# Substitutions in a minibinder against a Nitrosomonadales phage tail protein

The target is a phage tail protein from Nitrosomonadales, or possibly one domain of it.

Target sequence: MLTDLVLARITSQVSGLGSTGIAANLAAIKRGTTKFPAVFVVPKNRRGTGNRYMTGVVAQKREVRIQIVMAVRNISGVTGSKAITDIEQLYDLIDGALFGYCPSADHDPMMLESGQMIELRDGECWWVDEYVTAFDRRV

Starting binder sequence: MSVKEILEEMKKKLEKMLEMSAEELASEEVLKEFYQIYNDYKIVLRRNEKKLEDEELKEAFREVFRLMRQIILKLNVYYKEKKEEEER

Predicted starting complex, target first:
């Protein structure tokens, strides 16, 4: 599955991670986070389905989106500045592993399309990046 | 313009935006310009997806997005601080 391939890439390329996994939503991620820094892969919706096959698959691309949820904890800063520095370092490492990476021979290179802070509180910073790839798939 | 020239122009604009205060960045005019660059970046990236095996070009795309993420982070922190002030 795409999420397994992406998680395996992350854990092979980025050292020093605490909790990691695949999760359906943020609540599951927070329950599964026991050690920082944490990185979770979240599957998202697929797009571009429903085309008919007349001559082949190449005319039909299916976008697949996944989110990478990242969390750090650093309580040494008064304003949360240390956690902000830590999350910036983490998401740079993650995109170094994923940006332009083909999860399989059938997938386009992963492209980072968006990033957003989820939460900054109590020395914790939670961030999500969203990646898109595409593949040719016969239903 | 070449893809590298387009990315360099985006980079220069984003670097100037990062010099602004969060309040200036959050202004309607500046946000419109930022999100225009953000949307243009996605279009350029998608048009060049097959060239991402070129490490120099890949790193150029990553540098531009890193600047955009720094702006997004600066804005997110600003909005969080504004919300906390309103809740006092």
């Amino acid at each position: 599955m795409l999420t397994d391939l992406v998680l395996a890439r992350i854990t092979s390329q980025v050292s020093g991670l605490g909790s990691t996994g695949i999760a359906a939503n943020l609540a599951a991620i927070k329950r599964g986070t026991t050690k920082f820094p944490a990185v979770f892969v979240v599957p998202k919706n697929r797009r571009g389905t429903g085309n008919r096959y007349m001559t082949g698959v190449v005319a039909q691309k299916r976008e697949v989106r996944i989110q990478i949820v990242m969390a750090v904890r650093n309580i040494s800063g008064v304003t949360g500045s240390k956690a902000i520095t830590d999350i910036e370092q983490l998401y740079d490492l993650i995109d170094g592993a994923l940006f332009g990476y083909c999860p399989s021979a059938d997938h386009d290179p992963m492209m980072l399309e968006s990033g957003q802070m989820i939460e900054l509180r109590d020395g914790e910073c939670w961030w999500v990046d969203e990646y898109v790839t595409a593949f040719d798939r016969r239903v | 313009m070449s893809v590298k020239e387009i990315l360099e122009e985006m980079k220069k604009k984003l670097e100037k935006m990062l010099e602004m205060s969060a309040e200036e960045l959050a202004s309607e005019e500046v946000l419109k310009e930022f999100y225009q660059i953000y949307n243009d970046y996605k279009i350029v990236l998608r048009r060049n997806e097959k060239k991402l095996e070129d490490e120099e070009l890949k790193e150029a795309f990553r540098e531009v997005f890193r600047l955009m993420r720094q702006i997004i982070l600066k804005l997110n922190v600003y909005y969080k601080e504004k919300k906390e002030e309103e809740e006092r």

All structures and outcomes are computational predictions, and none has been confirmed by experiment.

## 1. R46K and F61M

Once R46K and F61M are made, the binder is predicted to grip far more loosely than the reference, the best design so far and here the starting sequence. In binder helix 3, Arg46 forms salt bridges with target Glu63 and Glu113 and rests against target Met111, whereas lysine keeps only the Glu63 bridge. In helix 4, Met61 preserves the contact of Phe61 with target Phe99, but without an aromatic ring. Either substitution could be responsible, and neither is kept.

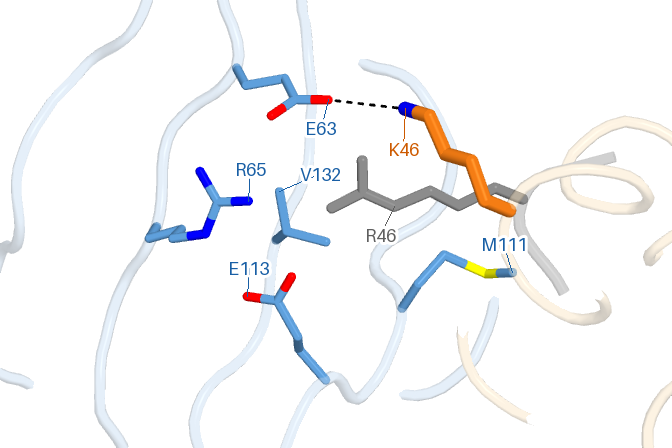
R46K near target Glu63, Met111 and Glu113, with the old side chain gray, the new one orange and target residues blue. In every panel, a dashed line is a polar contact in that particular model; the text goes by what most predictions agree on, which may be fewer bonds.

## 2. K58Y

K58Y falls far below the reference in predicted binding. Binder Lys58, in helix 4, lies against target Phe99, and with tyrosine there the complex cannot be modelled reliably. A rigid ring may fit this loop less readily than a flexible lysine chain. Lys58 stays.

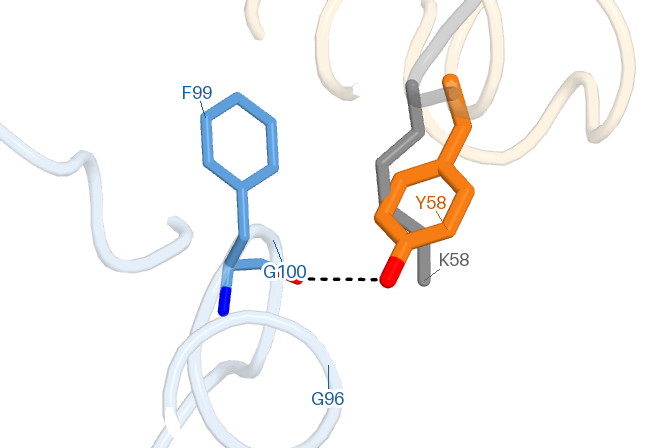
K58Y beside target Gly96, Phe99 and Gly100.

## 3. R69Q

Were the binder to take on R69Q, the expected result would be a large loss of binding. Arg69, in binder helix 4, lies against target Tyr91 and Trp127 and pairs with target Asp92, Asp95 and Asp129. Shorter and neutral, glutamine cannot balance this acidic cluster, which may explain why no dependable binding arrangement emerges. Arg69 is retained.

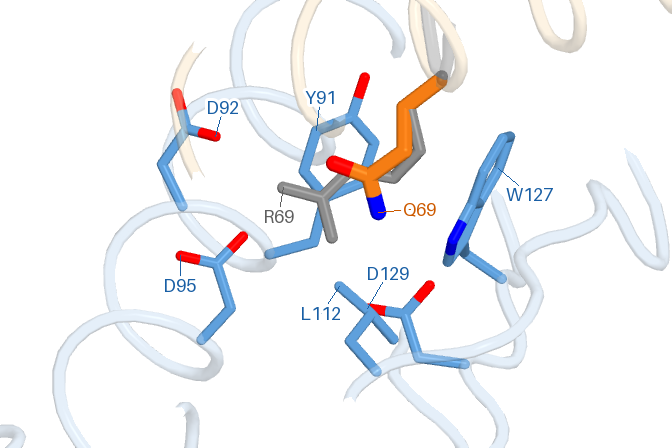
R69Q, overlaid on the earlier design's pose, among target Tyr91, Asp92, Asp95, Trp127 and Asp129.

## 4. Y41L and V77W

The variant carrying Y41L and V77W appears in the model to be a much weaker binder. Binder Tyr41 (helix 3) only grazes target Phe99 and Leu112, as binder Val77 (helix 4) does target Ile84, Met117 and Leu120. The variant's placement is uncertain, and such light contacts do not explain the loss. Tryptophan might crowd the interface, or leucine might unsettle the binder's fold. Both are discarded.

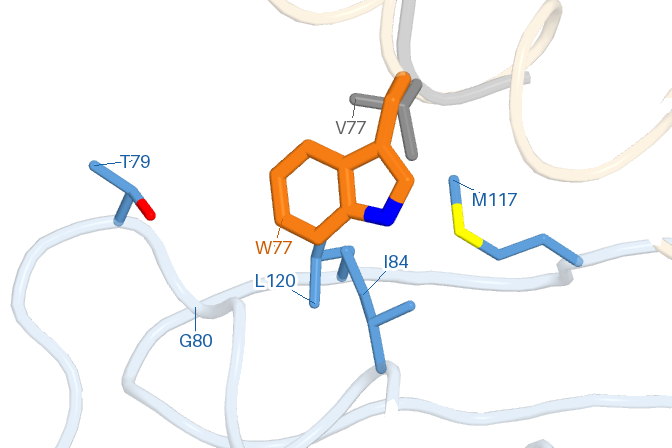
V77W, superimposed on the earlier design's pose, near target Ile84, Met117 and Leu120.

## 5. E63K and Q70K

With E63K and Q70K in place, the binder is predicted to hold the target more tightly than the reference does. Both lie in helix 4. Binder Gln70 merely brushes target Glu88 and Tyr91, while Lys70 forms a salt bridge with Glu88, and binder Arg66 now meets target Asp92. Binder position 63 has no persistent contact before or after. Added positive charge plausibly suits this acidic surface, though the credit cannot be divided. The pair enters the reference.

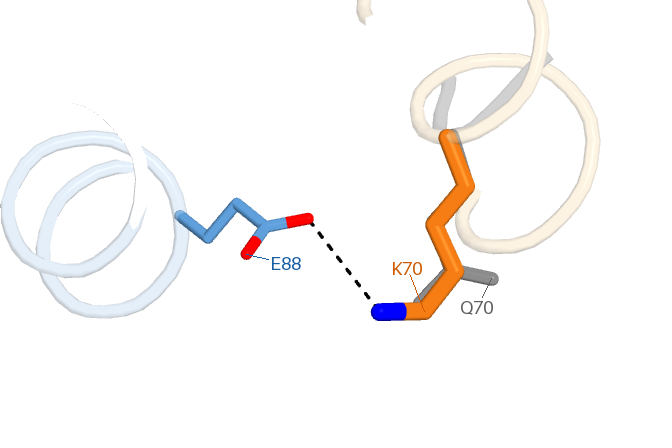
Q70K next to target Glu88.

## 6. Y38Q and K58E

Together, Y38Q and K58E are computed to underperform the reference by a wide margin. Binder Tyr38, in helix 3, rests on target Ser114 and hydrogen-bonds to the backbone of target Gly115, while binder Lys58 meets target Phe99. The variant has no well-defined placement. Losing the ring and bringing negative charge toward an acidic target are both possible causes, and neither substitution is kept.

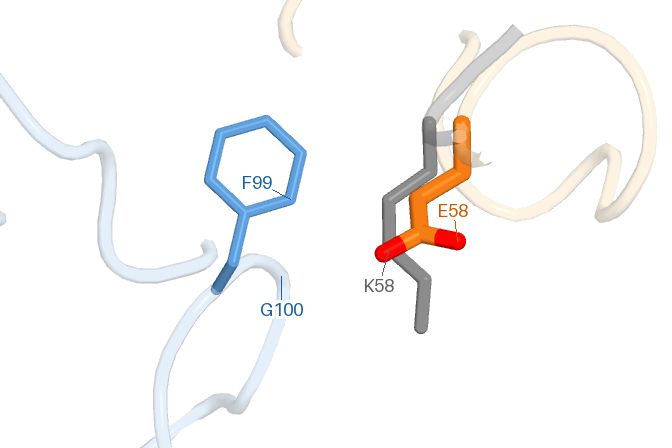
K58E beside target Phe99 and Gly100.

## 7. K50R

Adopting K50R would leave predicted binding essentially unchanged. Binder Lys50, in helix 3, sits near the like charge of target Lys61, and arginine preserves that relationship. Binder Lys42 loses contact with target Glu113, at no evident cost. The reference keeps Lys50.

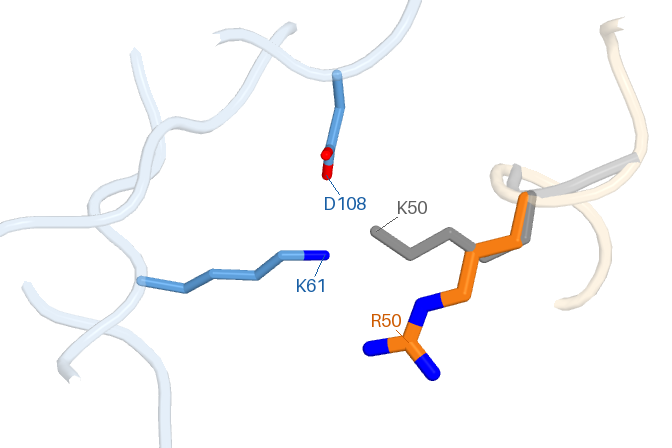
K50R near target Lys61 and Asp108.

## 8. K42P and F65Y

Modelled with the target, the variant bearing K42P and F65Y seems a weaker binder. Binder Phe65, in helix 4, lies along target Leu112, Glu113 and Ser114. Tyrosine gives up Glu113 but hydrogen-bonds to target Asp129 and the backbone of target Ser114 and Gly115. Binder Pro42 touches Glu113 as lysine did, although proline lacks an amide hydrogen and may distort helix 3. The new bonds bring no net benefit, and the pair is dropped.

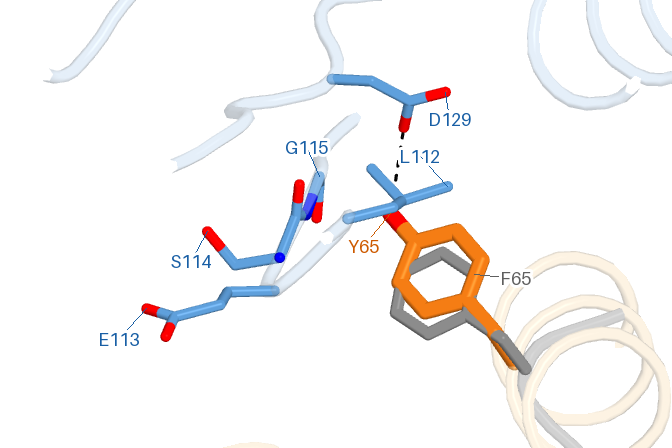
F65Y beside target Leu112, Glu113, Ser114, Gly115 and Asp129.

## 9. I72T

Once I72T is made, the binder is expected to grip more tightly than the reference. Binder Ile72, in helix 4, presses against target Trp127, whereas threonine only skims it and target Gly115 and Gln116. Meanwhile, binder Arg66 gains bonds to target Asp95 and the Asp92 backbone, and binder Asn76 to the backbone of target Met117, although binder Leu52 and Arg62 lose some contacts. The smaller side chain may let the helix settle more favorably. Thr72 is carried forward.

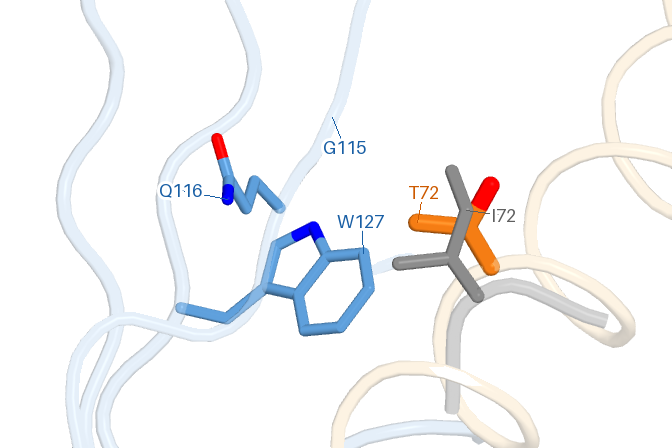
I72T near target Gly115, Gln116 and Trp127.

## 10. F65R and V77A

The combination of F65R and V77A stands far below the reference in predicted binding. Arginine replaces the binder ring lying along target Leu112, Glu113 and Ser114, and alanine trims a valine in marginal contact with target Ile84, Met117 and Leu120. No trustworthy complex results. The lost ring is the likelier cause, but it is not tested alone here. Both are set aside.

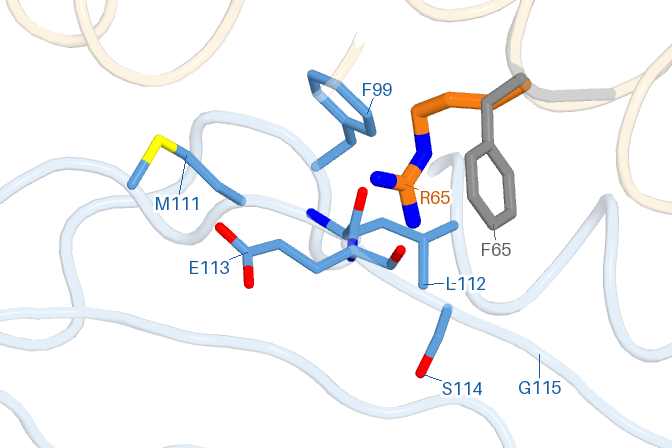
F65R, laid onto the earlier design's pose, along target Leu112, Glu113 and Ser114.

## 11. L45M and F65Y

Were L45M and F65Y introduced, a large loss of binding would be predicted. In binder helix 3, Met45 keeps the leucine's contacts with target Phe99 and Met111. Binder Tyr65 retains target Leu112 and bonds to the backbone of target Gly115, but leaves target Glu113 and Ser114. Binder Tyr38 loses Ser114 and Gly115, and binder Arg46 its bridge to target Glu63, suggesting a wider disturbance along helix 3. Neither substitution is retained.

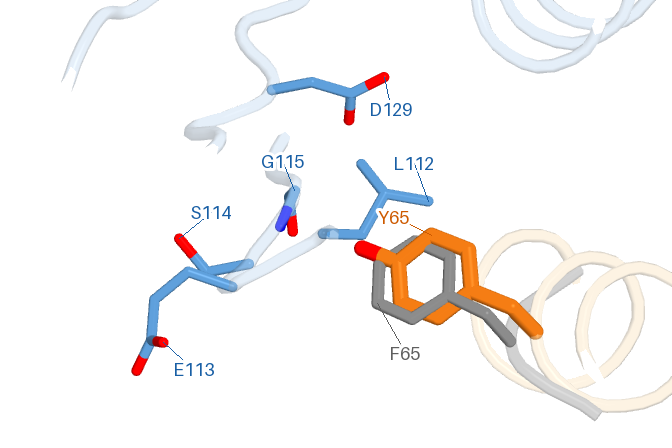
F65Y near target Leu112, Ser114, Gly115 and Asp129.

## 12. F65Y

The variant with F65Y alone is modelled as a much weaker binder. Binder Tyr65 contacts target Asp95 and Leu112, abandoning target Glu113 and Ser114, and binder Tyr38 again loses target Ser114 and Gly115. The added hydroxyl is thus sufficient for a predicted loss, perhaps because accommodating it shifts the ring on the target strand. Phe65 remains.

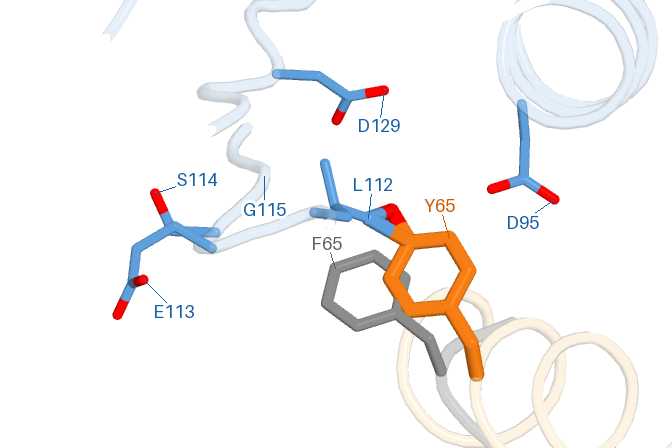
F65Y among target Asp95, Leu112, Glu113, Ser114 and Asp129.

## 13. E49K

After E49K, the binder is predicted to grip more firmly than the reference. Binder Glu49, in helix 3, touches target Met111 but sits near the like charge of target Asp108. Lysine keeps Met111 and both lies against Asp108 and forms a salt bridge with it. Turning repulsion into attraction apparently outweighs the new proximity to positively charged target Lys61. Lys49 joins the reference.

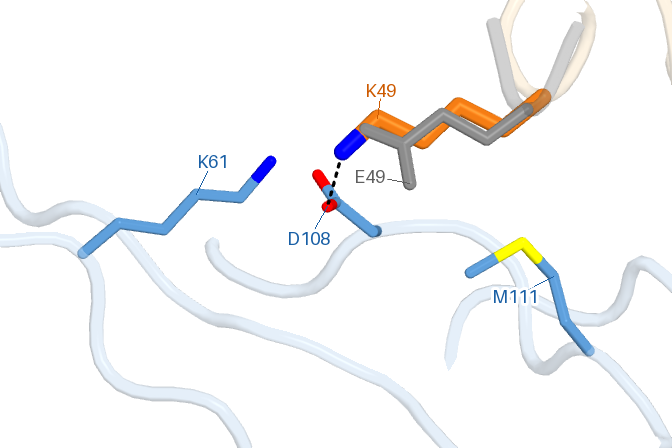
E49K near target Lys61, Asp108 and Met111.

## 14. T72N

T72N underperforms the reference in predicted binding. Binder Thr72 now rests against target Gln116, and asparagine trades this for a hydrogen bond to the backbone of target Gly115. Binder Tyr38 loses its own Gly115 bond and its contact with target Ser114, while binder Lys49 leaves target Met111. Since threonine also surpasses isoleucine, compactness may matter more here than polarity. Thr72 is kept.

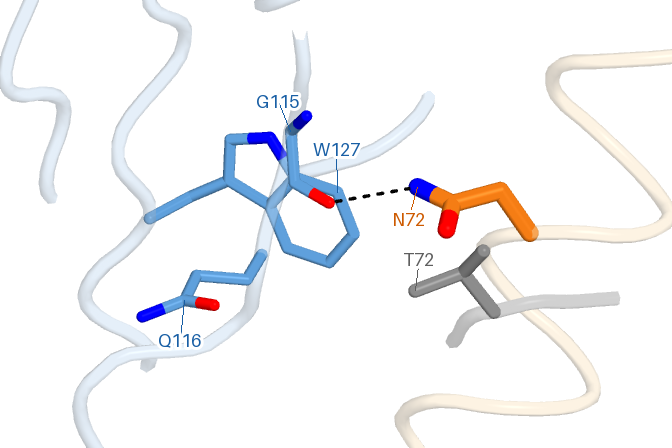
T72N beside target Gly115, Gln116 and Trp127.

## 15. R69I

If the binder took on R69I, its predicted binding would fall sharply. Isoleucine still touches target Tyr91 and Trp127 and adds target Gly115, but the salt bridges to target Asp92, Asp95 and Asp129 disappear. Taken with the glutamine result, this suggests that neither a neutral polar group nor hydrophobic packing replaces the long, charged side chain. Arg69 stays.

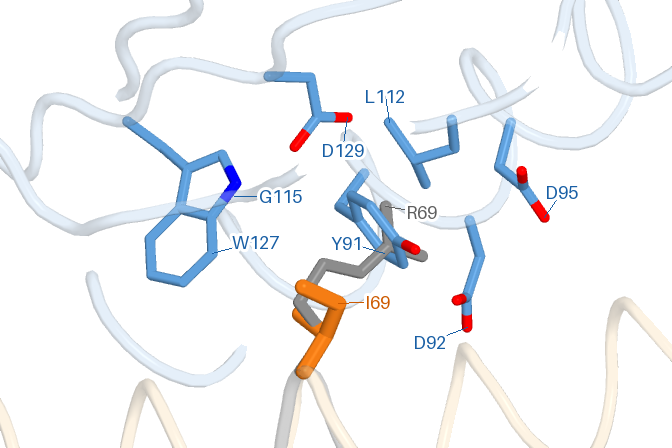
R69I among target Tyr91, Asp92, Asp95, Trp127 and Asp129.

## 16. R62Q and L73I

In the modelled complex, the variant with R62Q and L73I appears to bind far more weakly. Both lie in binder helix 4. Gln62 keeps target Phe99 but reduces the salt bridge with target Asp95 to a hydrogen bond. Ile73 retains target Glu88 and Trp127, exchanging target Ile84 for Tyr91 and Met117. Binder Arg66 and Arg69 also lose bonds to target Asp92. Lost charge or altered branching could be the cause, and both substitutions are dropped.

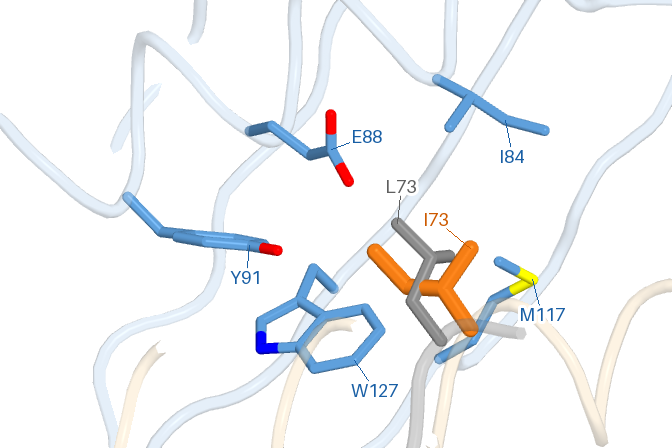
L73I among target Ile84, Glu88, Tyr91, Met117 and Trp127.

## 17. L45N and V77I

Once L45N and V77I are made, the binder is expected to hold far more loosely than the reference. Binder Leu45 nestles against target Phe99 and Met111, which the polar asparagine scarcely reaches. Binder Ile77 touches target Ile84 as valine does, although binder Leu73 loses that contact. Poorer hydrophobic packing at position 45 is a plausible cause, but is not isolated. Neither is carried forward.

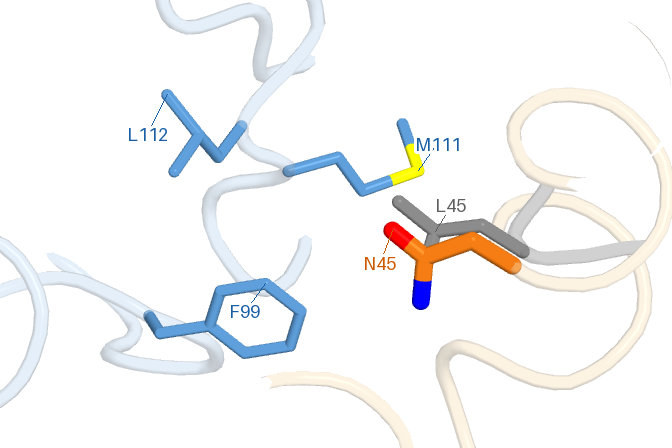
L45N near target Phe99, Met111 and Leu112.

## 18. K70G

K70G roughly matches the reference in predicted binding. Glycine removes the salt bridge to target Glu88 and only grazes target Tyr91, while binder Lys50 gains a bridge to target Asp108 and approaches target Lys61. The Glu88 bridge therefore seems dispensable or compensated, which cautions against crediting it with the gain in design 5. The reference is unchanged.

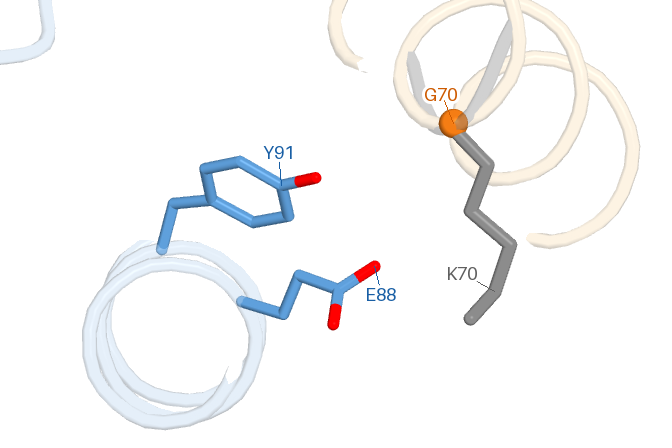
K70G beside target Glu88 and Tyr91.

## What the target asks of a binder

The best design overall is design 13, which carries E49K, E63K, Q70K and I72T. It is predicted to bind far better than the starting sequence, with a confidently modelled interface.

Final binder sequence: MSVKEILEEMKKKLEKMLEMSAEELASEEVLKEFYQIYNDYKIVLRRNKKKLEDEELKEAFRKVFRLMRKITLKLNVYYKEKKEEEER

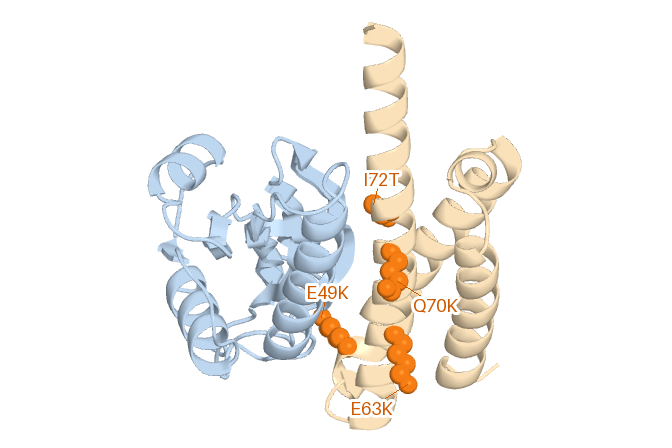
The final complex, with the target pale blue, the binder pale orange and side chains that differ from the start as orange spheres.

The predictions favor positive charge on binder helices 3 and 4, facing the target's acidic residues. The clearest cases are binder Arg69, against target Asp92, Asp95 and Asp129, and binder Lys49, against target Asp108. Binder Arg46, Arg62 and Arg66 extend this pattern, although none is tested alone, while position 70 tolerates losing its charge.

They also favor phenylalanine at binder position 65, along target Leu112 to Ser114, lysine at 58, against target Phe99, and a compact threonine at 72. With less direct support, they favor keeping binder Leu45 and Phe61 against target Phe99, binder Leu73 against target Ile84 and Trp127, and binder Tyr38 beside target Ser114 and Gly115.

The binder substitutions to avoid, on these predictions, are neutral residues at 69, tyrosine at 58 or 65, asparagine at 72 and a return to glutamate at 49. A new hydrogen bond offers no assurance of better predicted binding when neighboring contacts are lost in making it.